The target is a bacterial group II intron maturase-specific domain-containing protein.

Target sequence: MGGRWEARPHNDSVRSFQRKLKQLTKRSWSMSFRERIKRLNWVIRGWINYFRIGKMKGHMQRIDGRLRTRLRIIAWKQWKTSRKRFQALVMLGIPEWMARQSTGFGNHYQAVAKTAGLRKISKEIFSRMGLVSCLDYYLR

Starting nanobody, numbered sequentially along the chain: EVQLVESGGGLVQTGDSLRLSCAASGSISSYSFAAWFRQAPGKQRELVARVGDDNRITYADFAKVRFTISRDTAKQTVYLQMSSLRPEDTAVYYCAVVAMYDFYWGQGTQVTVSS

This is the structural model for those sequences.
Amino acid sequence: MGGRWEARPHNDSVRSFQRKLKQLTKRSWSMSFRERIKRLNWVIRGWINYFRIGKMKGHMQRIDGRLRTRLRIIAWKQWKTSRKRFQALVMLGIPEWMARQSTGFGNHYQAVAKTAGLRKISKEIFSRMGLVSCLDYYLR
Amino acid sequence: EVQLVESGGGLVQTGDSLRLSCAASGSISSYSFAAWFRQAPGKQRELVARVGDDNRITYADFAKVRFTISRDTAKQTVYLQMSSLRPEDTAVYYCAVVAMYDFYWGQGTQVTVSS
Repeated sequence: MGGRWEARPHNDSVRSFQRKLKQLTKRSWSMSFRERIKRLNWVIRGWINYFRIGKMKGHMQRIDGRLRTRLRIIAWKQWKTSRKRFQALVMLGIPEWMARQSTGFGNHYQAVAKTAGLRKISKEIFSRMGLVSCLDYYLR
Repeated sequence: EVQLVESGGGLVQTGDSLRLSCAASGSISSYSFAAWFRQAPGKQRELVARVGDDNRITYADFAKVRFTISRDTAKQTVYLQMSSLRPEDTAVYYCAVVAMYDFYWGQGTQVTVSS
């Protein structure tokens, strides 16, 4: 297989793709957001170009959702303090009351990722920052 | 390393105008959000205005009428035009830029408005 995947994707290939995206979103990487997006896009385009078939829409949607959640949590950790988290959210255009609600969760990462404030870090914002949507790329 | 440098502050009279500038030294993502904050003596730092890469702008209520934020992406510079200045606008004004978790502050520039 030296750098080529099978021509038809199946559950094992999708799981391998997901593991690679998870590796690229590990919180311990001292990597700029721009560099992380660049690496993620390379893997996303490469995998979808190789495995493009008509039955992957649901998988692409779920992978996109998990990826965005992981990126929000990385940002939350990088901001570190309640003050910086609030300031970053309002700079991103999130209303102050939503930002305050999110900062109240502190380091409860999975819970804070579900708050309205963090969910306002939307697919559109990630797209403007250069992240390729798995679903959008797949449907093209 | 990216540094933000504010300029344009100073001592002015009530009713005057000032234009603050914030220039980046180093490469910042073109898909970043920029803002001005201010901190008066004894108060917490507060948002004045923010602008996104899509040119959507949000102003704090006190800034809505009298202040204008703008951005020149070619020069990597953010501006705050302040008009009809009042003594209560006296504060250190800080520029900030965020590109998700890349988050930068300037050193601040003092604005003092006398009667």

All structures and effects described here come from computational prediction rather than measurement.

## Trial 1: F33E and A99D

F33E with A99D is predicted to impair binding relative to the starting design. Binder Phe33, in CDR1, lies against target Met91, Leu92 and Met129. Glutamate forms a salt bridge with target Arg128 but loses both methionines, probably a poor trade on this hydrophobic patch. Asp99 in CDR3 only grazes the target, and its share of the effect is unknown.

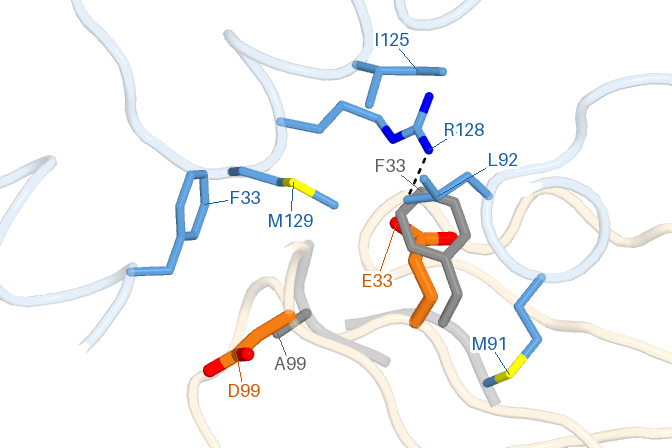
F33E and A99D near target Phe33, Met91, Arg128 and Met129, with old side chains gray, new ones orange and target residues blue. Each close-up shows one of several predicted models, with close polar atoms joined by dashes; the text follows the consensus of the predictions, so the two can differ.

## Trial 2: R50G

R50G is strongly disfavored by the calculation. Binder Arg50, in CDR2, hydrogen-bonds to the backbone of target Met91 and rests against Met91 and Gly93. Glycine has no side chain to do either job, and the variant finds no reliable pose, suggesting that the arginine is an anchor.

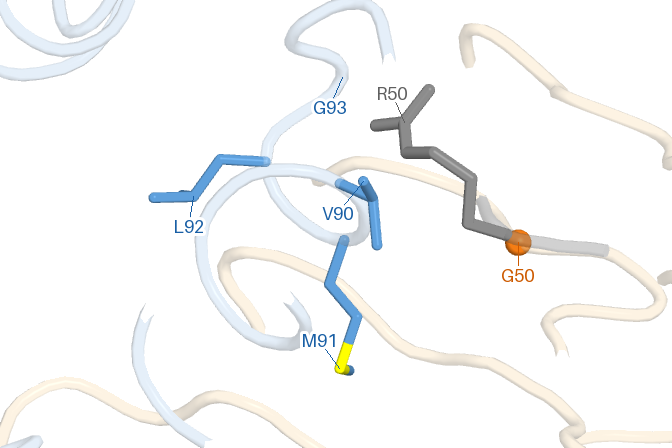
R50G, laid onto the earlier pose, beside target Met91 and Gly93.

## Trial 3: V98L

V98L is predicted to stabilize the complex. In CDR3, valine reaches only target Met91, whereas leucine also meets Ala88 and Leu92. The extra carbon seems to fill this hydrophobic space better, although binder Met100 loses target Phe126. This variant becomes the best design so far.

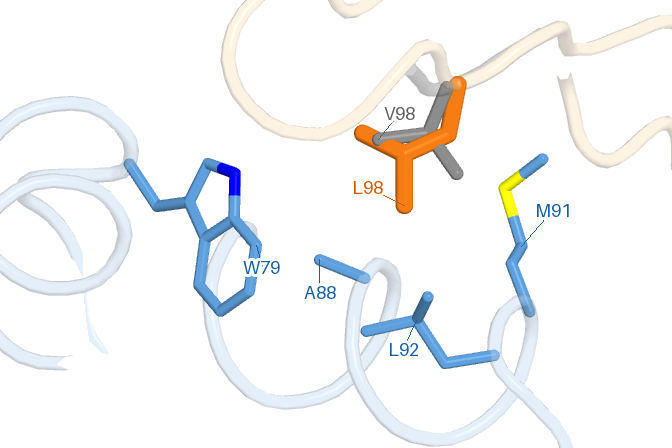
V98L among target Trp79, Ala88, Met91 and Leu92.

## Trial 4: F33W and R50L

Combining F33W and R50L is predicted to diminish binding compared with the best design so far. Tryptophan keeps the phenylalanine's contacts and adds target Ile125. Leu50 still touches target Met91 but cannot hydrogen-bond to its backbone, a plausible cost that the pairing leaves unproven.

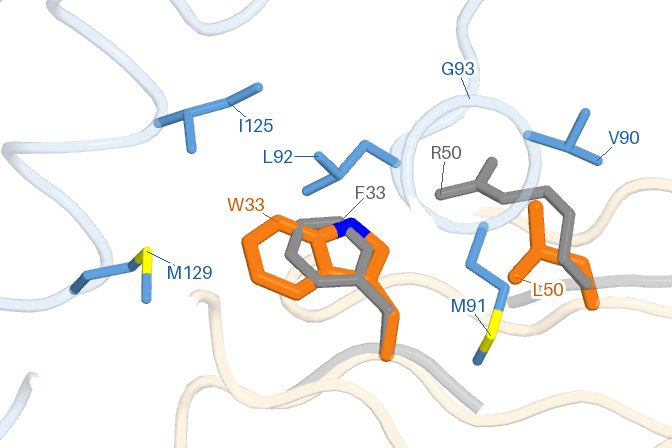
F33W and R50L around target Met91, Leu92 and Ile125.

## Trial 5: S30L and L98F

S30L plus L98F is predicted to destabilize the complex considerably. Phe98 gains target Trp79 and Met129 but gives up Ala88, while binder Phe37 loses target Val90 and Met91. The ring may be too bulky to sit where leucine does. In CDR1, Ser30 only brushes target Arg34, and Leu30 finds no consistent partner.

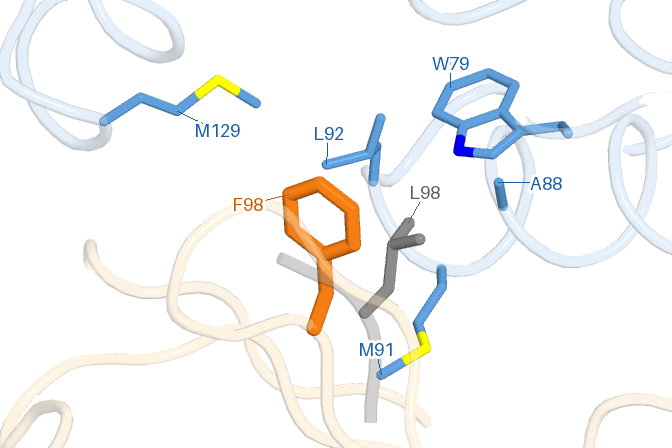
L98F near target Trp79, Ala88, Met91 and Met129.

## Trial 6: R50Y and D53K

The calculation heavily disfavors R50Y with D53K. Tyr50 loses the backbone hydrogen bond and hardly reaches target Met91. Nearby in CDR2, Lys53 replaces a salt bridge to target Arg128 with a contact between like charges. Either change could be costly.

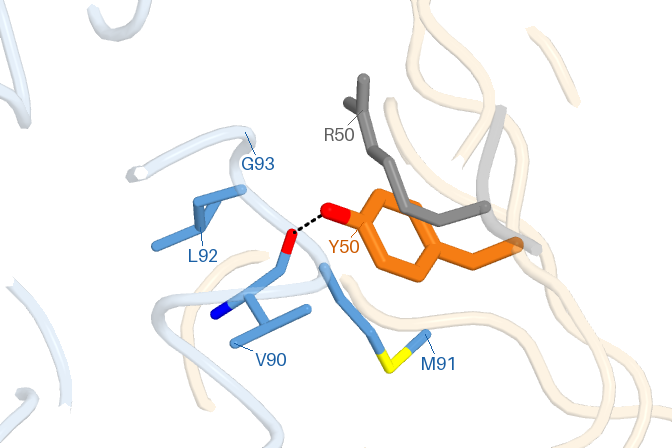
R50Y beside target Val90, Met91 and Gly93.

## Trial 7: M100Q and Y101G

Together, M100Q and Y101G are predicted to impair binding severely. Binder Met100 nestles among target Phe33, Ala75, Ile121 and Met129, while Tyr101 covers target Phe33, Arg36, Ile74, Ala75 and Gln78. Glutamine turns to hydrogen-bond with target Arg34, glycine makes almost no contact, and the pose shifts. CDR3 apparently needs hydrophobic bulk here.

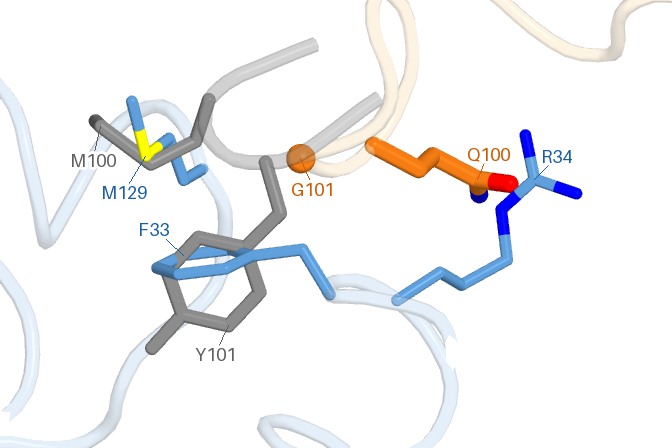
M100Q and Y101G near target Phe33, Arg34 and Met129, with the old binder laid onto the new pose.

## Trial 8: L98Y and M100W

L98Y with M100W is predicted to diminish binding sharply. Like phenylalanine, Tyr98 trades target Ala88 for Trp79. Trp100 adds target Leu92 and Phe126 but loses Met100's backbone hydrogen bond to Trp79. Two large rings may crowd the site, so touching more residues need not mean a better fit.

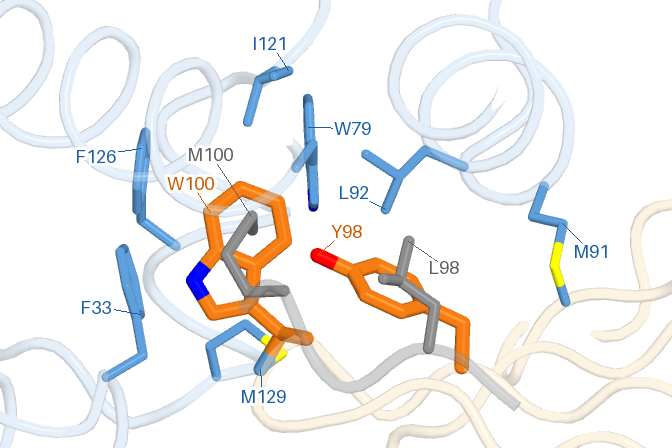
L98Y and M100W among target Trp79, Met91, Leu92 and Phe126.

## Trial 9: R50W and Y101N

R50W and Y101N are jointly predicted to destabilize the complex greatly. No dependable pose emerges, so there are no new contacts to interpret. The pair removes both the arginine that bonds to target Met91 and the ring that covers target Phe33 and Ala75.

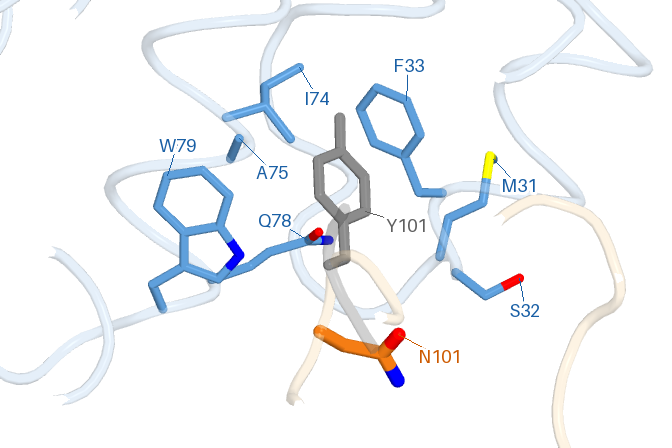
Y101N near target Phe33, Ala75 and Gln78.

## Trial 10: D54E and Y101R

D54E paired with Y101R is strongly disfavored by the calculation. Glu54 keeps the negative charge in CDR2 yet loses the aspartate's salt bridge to target Arg128. Arg101 hydrogen-bonds to target Gln78 but abandons the tyrosine's other partners, probably because a charged side chain suits that largely hydrophobic surface poorly.

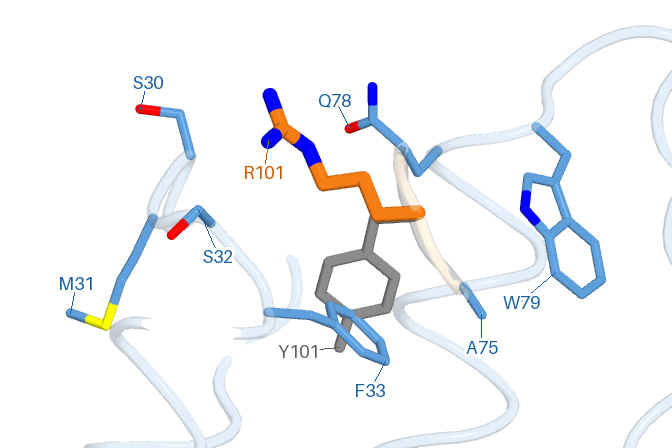
Y101R near target Phe33, Ala75 and Gln78.

## Trial 11: S29D

S29D leaves predicted binding essentially unchanged. In CDR1, the serine's hydrogen bond to target Arg34 becomes a salt bridge, perhaps just swapping one polar interaction for another of similar worth. Ser29 stays.

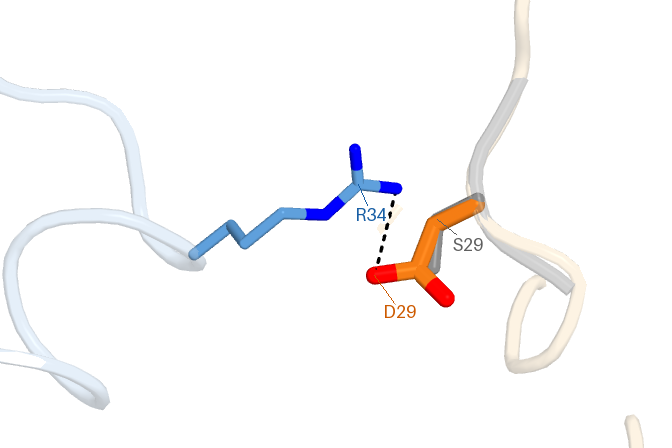
S29D beside target Arg34.

## Trial 12: S29E and R50E

A large loss of binding is predicted for S29E with R50E. The binder has no convincing pose. Glutamate at position 50 cannot donate a hydrogen bond to the target's Met91 backbone, and since R50G alone also loses the pose, R50E is the likelier cause.

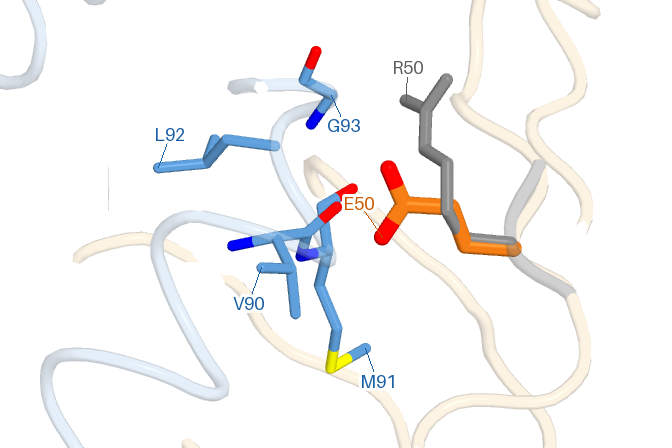
R50E, laid onto the earlier pose, beside target Met91 and Gly93.

## Trial 13: F33Y and Y101L

F33Y with Y101L is predicted to boost binding. Leu101 takes over much of Met100's site, contacting target Phe33, Ala75, Trp79, Leu92, Ile121, Phe126 and Met129, and forming the backbone hydrogen bond to Trp79. Binder Met100 moves toward target Arg34, and binder Asp102 bonds to the backbone of target Phe33.

Binder Tyr33 keeps target Met91 and Leu92 but loses Met129, and binder Asp54 loses its salt bridge. The CDR3 rearrangement may explain the gain, though neither substitution is tested alone. Both are carried forward.

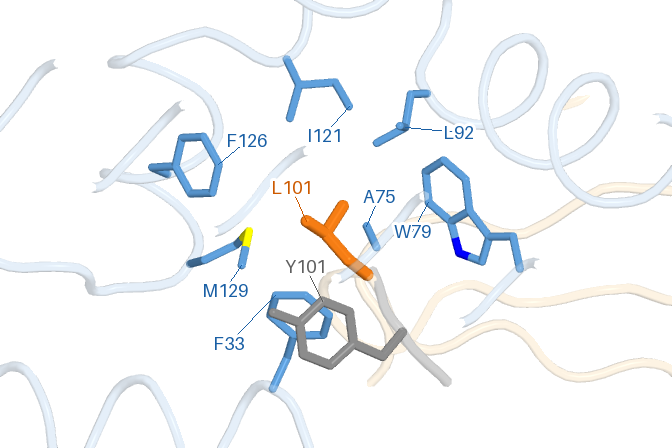
Y101L among target Phe33, Ala75, Trp79, Leu92 and Phe126.

## Trial 14: S32L and M100Y

The calculation neither favors nor disfavors S32L with M100Y. Leu32 in CDR1 reaches target Arg128 and Met129, where serine has no stable contact. Tyr100 adds target Ile37 to the methionine's Phe33, Arg34 and Met129. These extra contacts bring no evident benefit, and the pair is not kept.

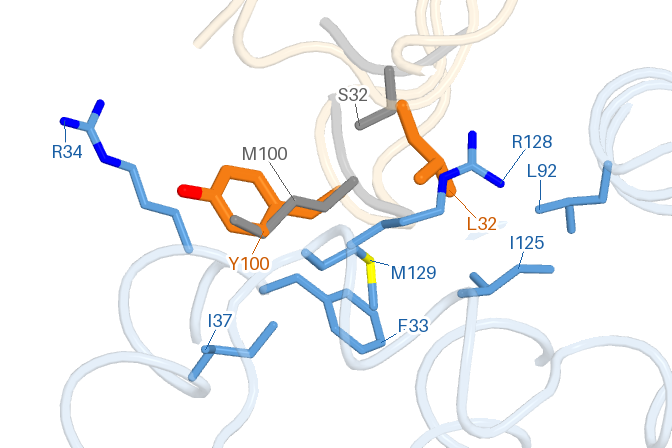
S32L and M100Y near target Arg34, Ile37, Arg128 and Met129.

## Trial 15: Y31I and M100Y

Y31I with M100Y is predicted to improve binding. Tyr100 lies against target Arg34, Ile37 and Met129, a mixed surface that plausibly suits a ring with a polar tip, and binder Leu98 gains target Trp79. Neither residue at binder position 31 makes a lasting contact, so the contacts do not clearly explain why this pair fares better than the previous one. Both substitutions join the best design so far.

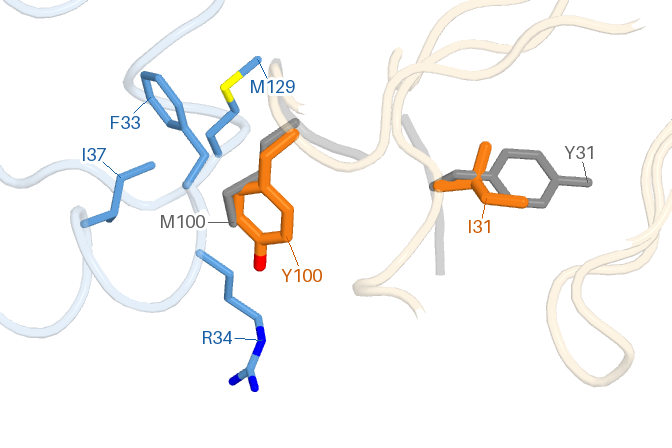
Y31I and M100Y, with target Phe33, Arg34, Ile37 and Met129.

## Trial 16: R50F and D54Y

R50F with D54Y is predicted to destabilize the complex markedly. Phe50 touches target Met91 without the backbone hydrogen bond, a loss consistent with the other replacements here. Tyr54 still meets target Arg128 but lacks a complementary charge, and binder Tyr33 loses a hydrogen bond to that arginine.

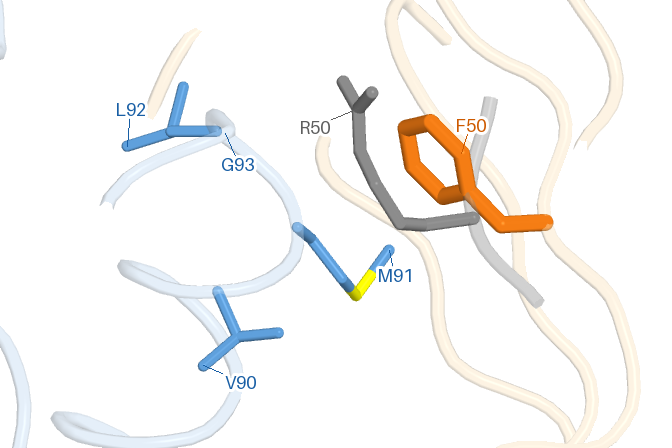
R50F beside target Val90, Met91 and Gly93.

## The final design

The best design overall comes from trial 15 and carries Y31I, F33Y, V98L, M100Y and Y101L. Its interface is modelled with confidence, and it is predicted to bind far better than the start.

Final sequence: EVQLVESGGGLVQTGDSLRLSCAASGSISSISYAAWFRQAPGKQRELVARVGDDNRITYADFAKVRFTISRDTAKQTVYLQMSSLRPEDTAVYYCAVLAYLDFYWGQGTQVTVSS

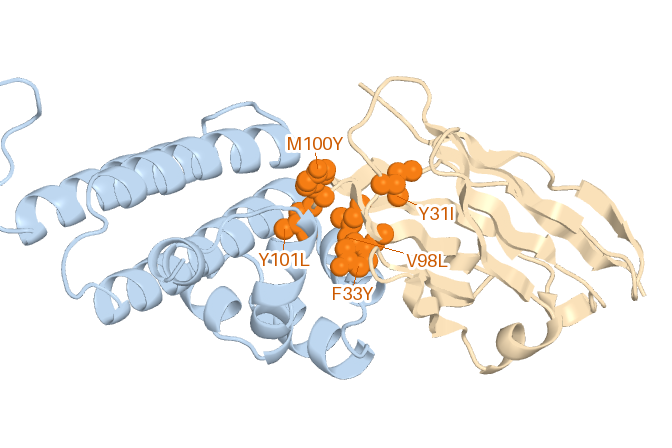
The final complex, with the target pale blue, the binder pale orange and the changed side chains as orange spheres.

## What this target wants

The predictions favor hydrophobic cover for target Met91 and its neighbors, supplied by binder Leu98, Phe103, framework Phe37 and an aromatic at position 33. They also favor keeping binder Arg50, bonded to the Met91 backbone, since every variant that replaces it is disfavored.

In CDR3, the preferred arrangement puts Leu101 in the hydrophobic pocket around target Phe33, Trp79 and Phe126, with Tyr100 alongside on target Arg34 and Ile37. At the edge, binder Asp53 and Asp54 complement target Arg128.

The calculations argue against aromatic rings at binder position 98, glutamate at 33, and glycine, asparagine or arginine at 101, though each of these is tested only alongside another substitution.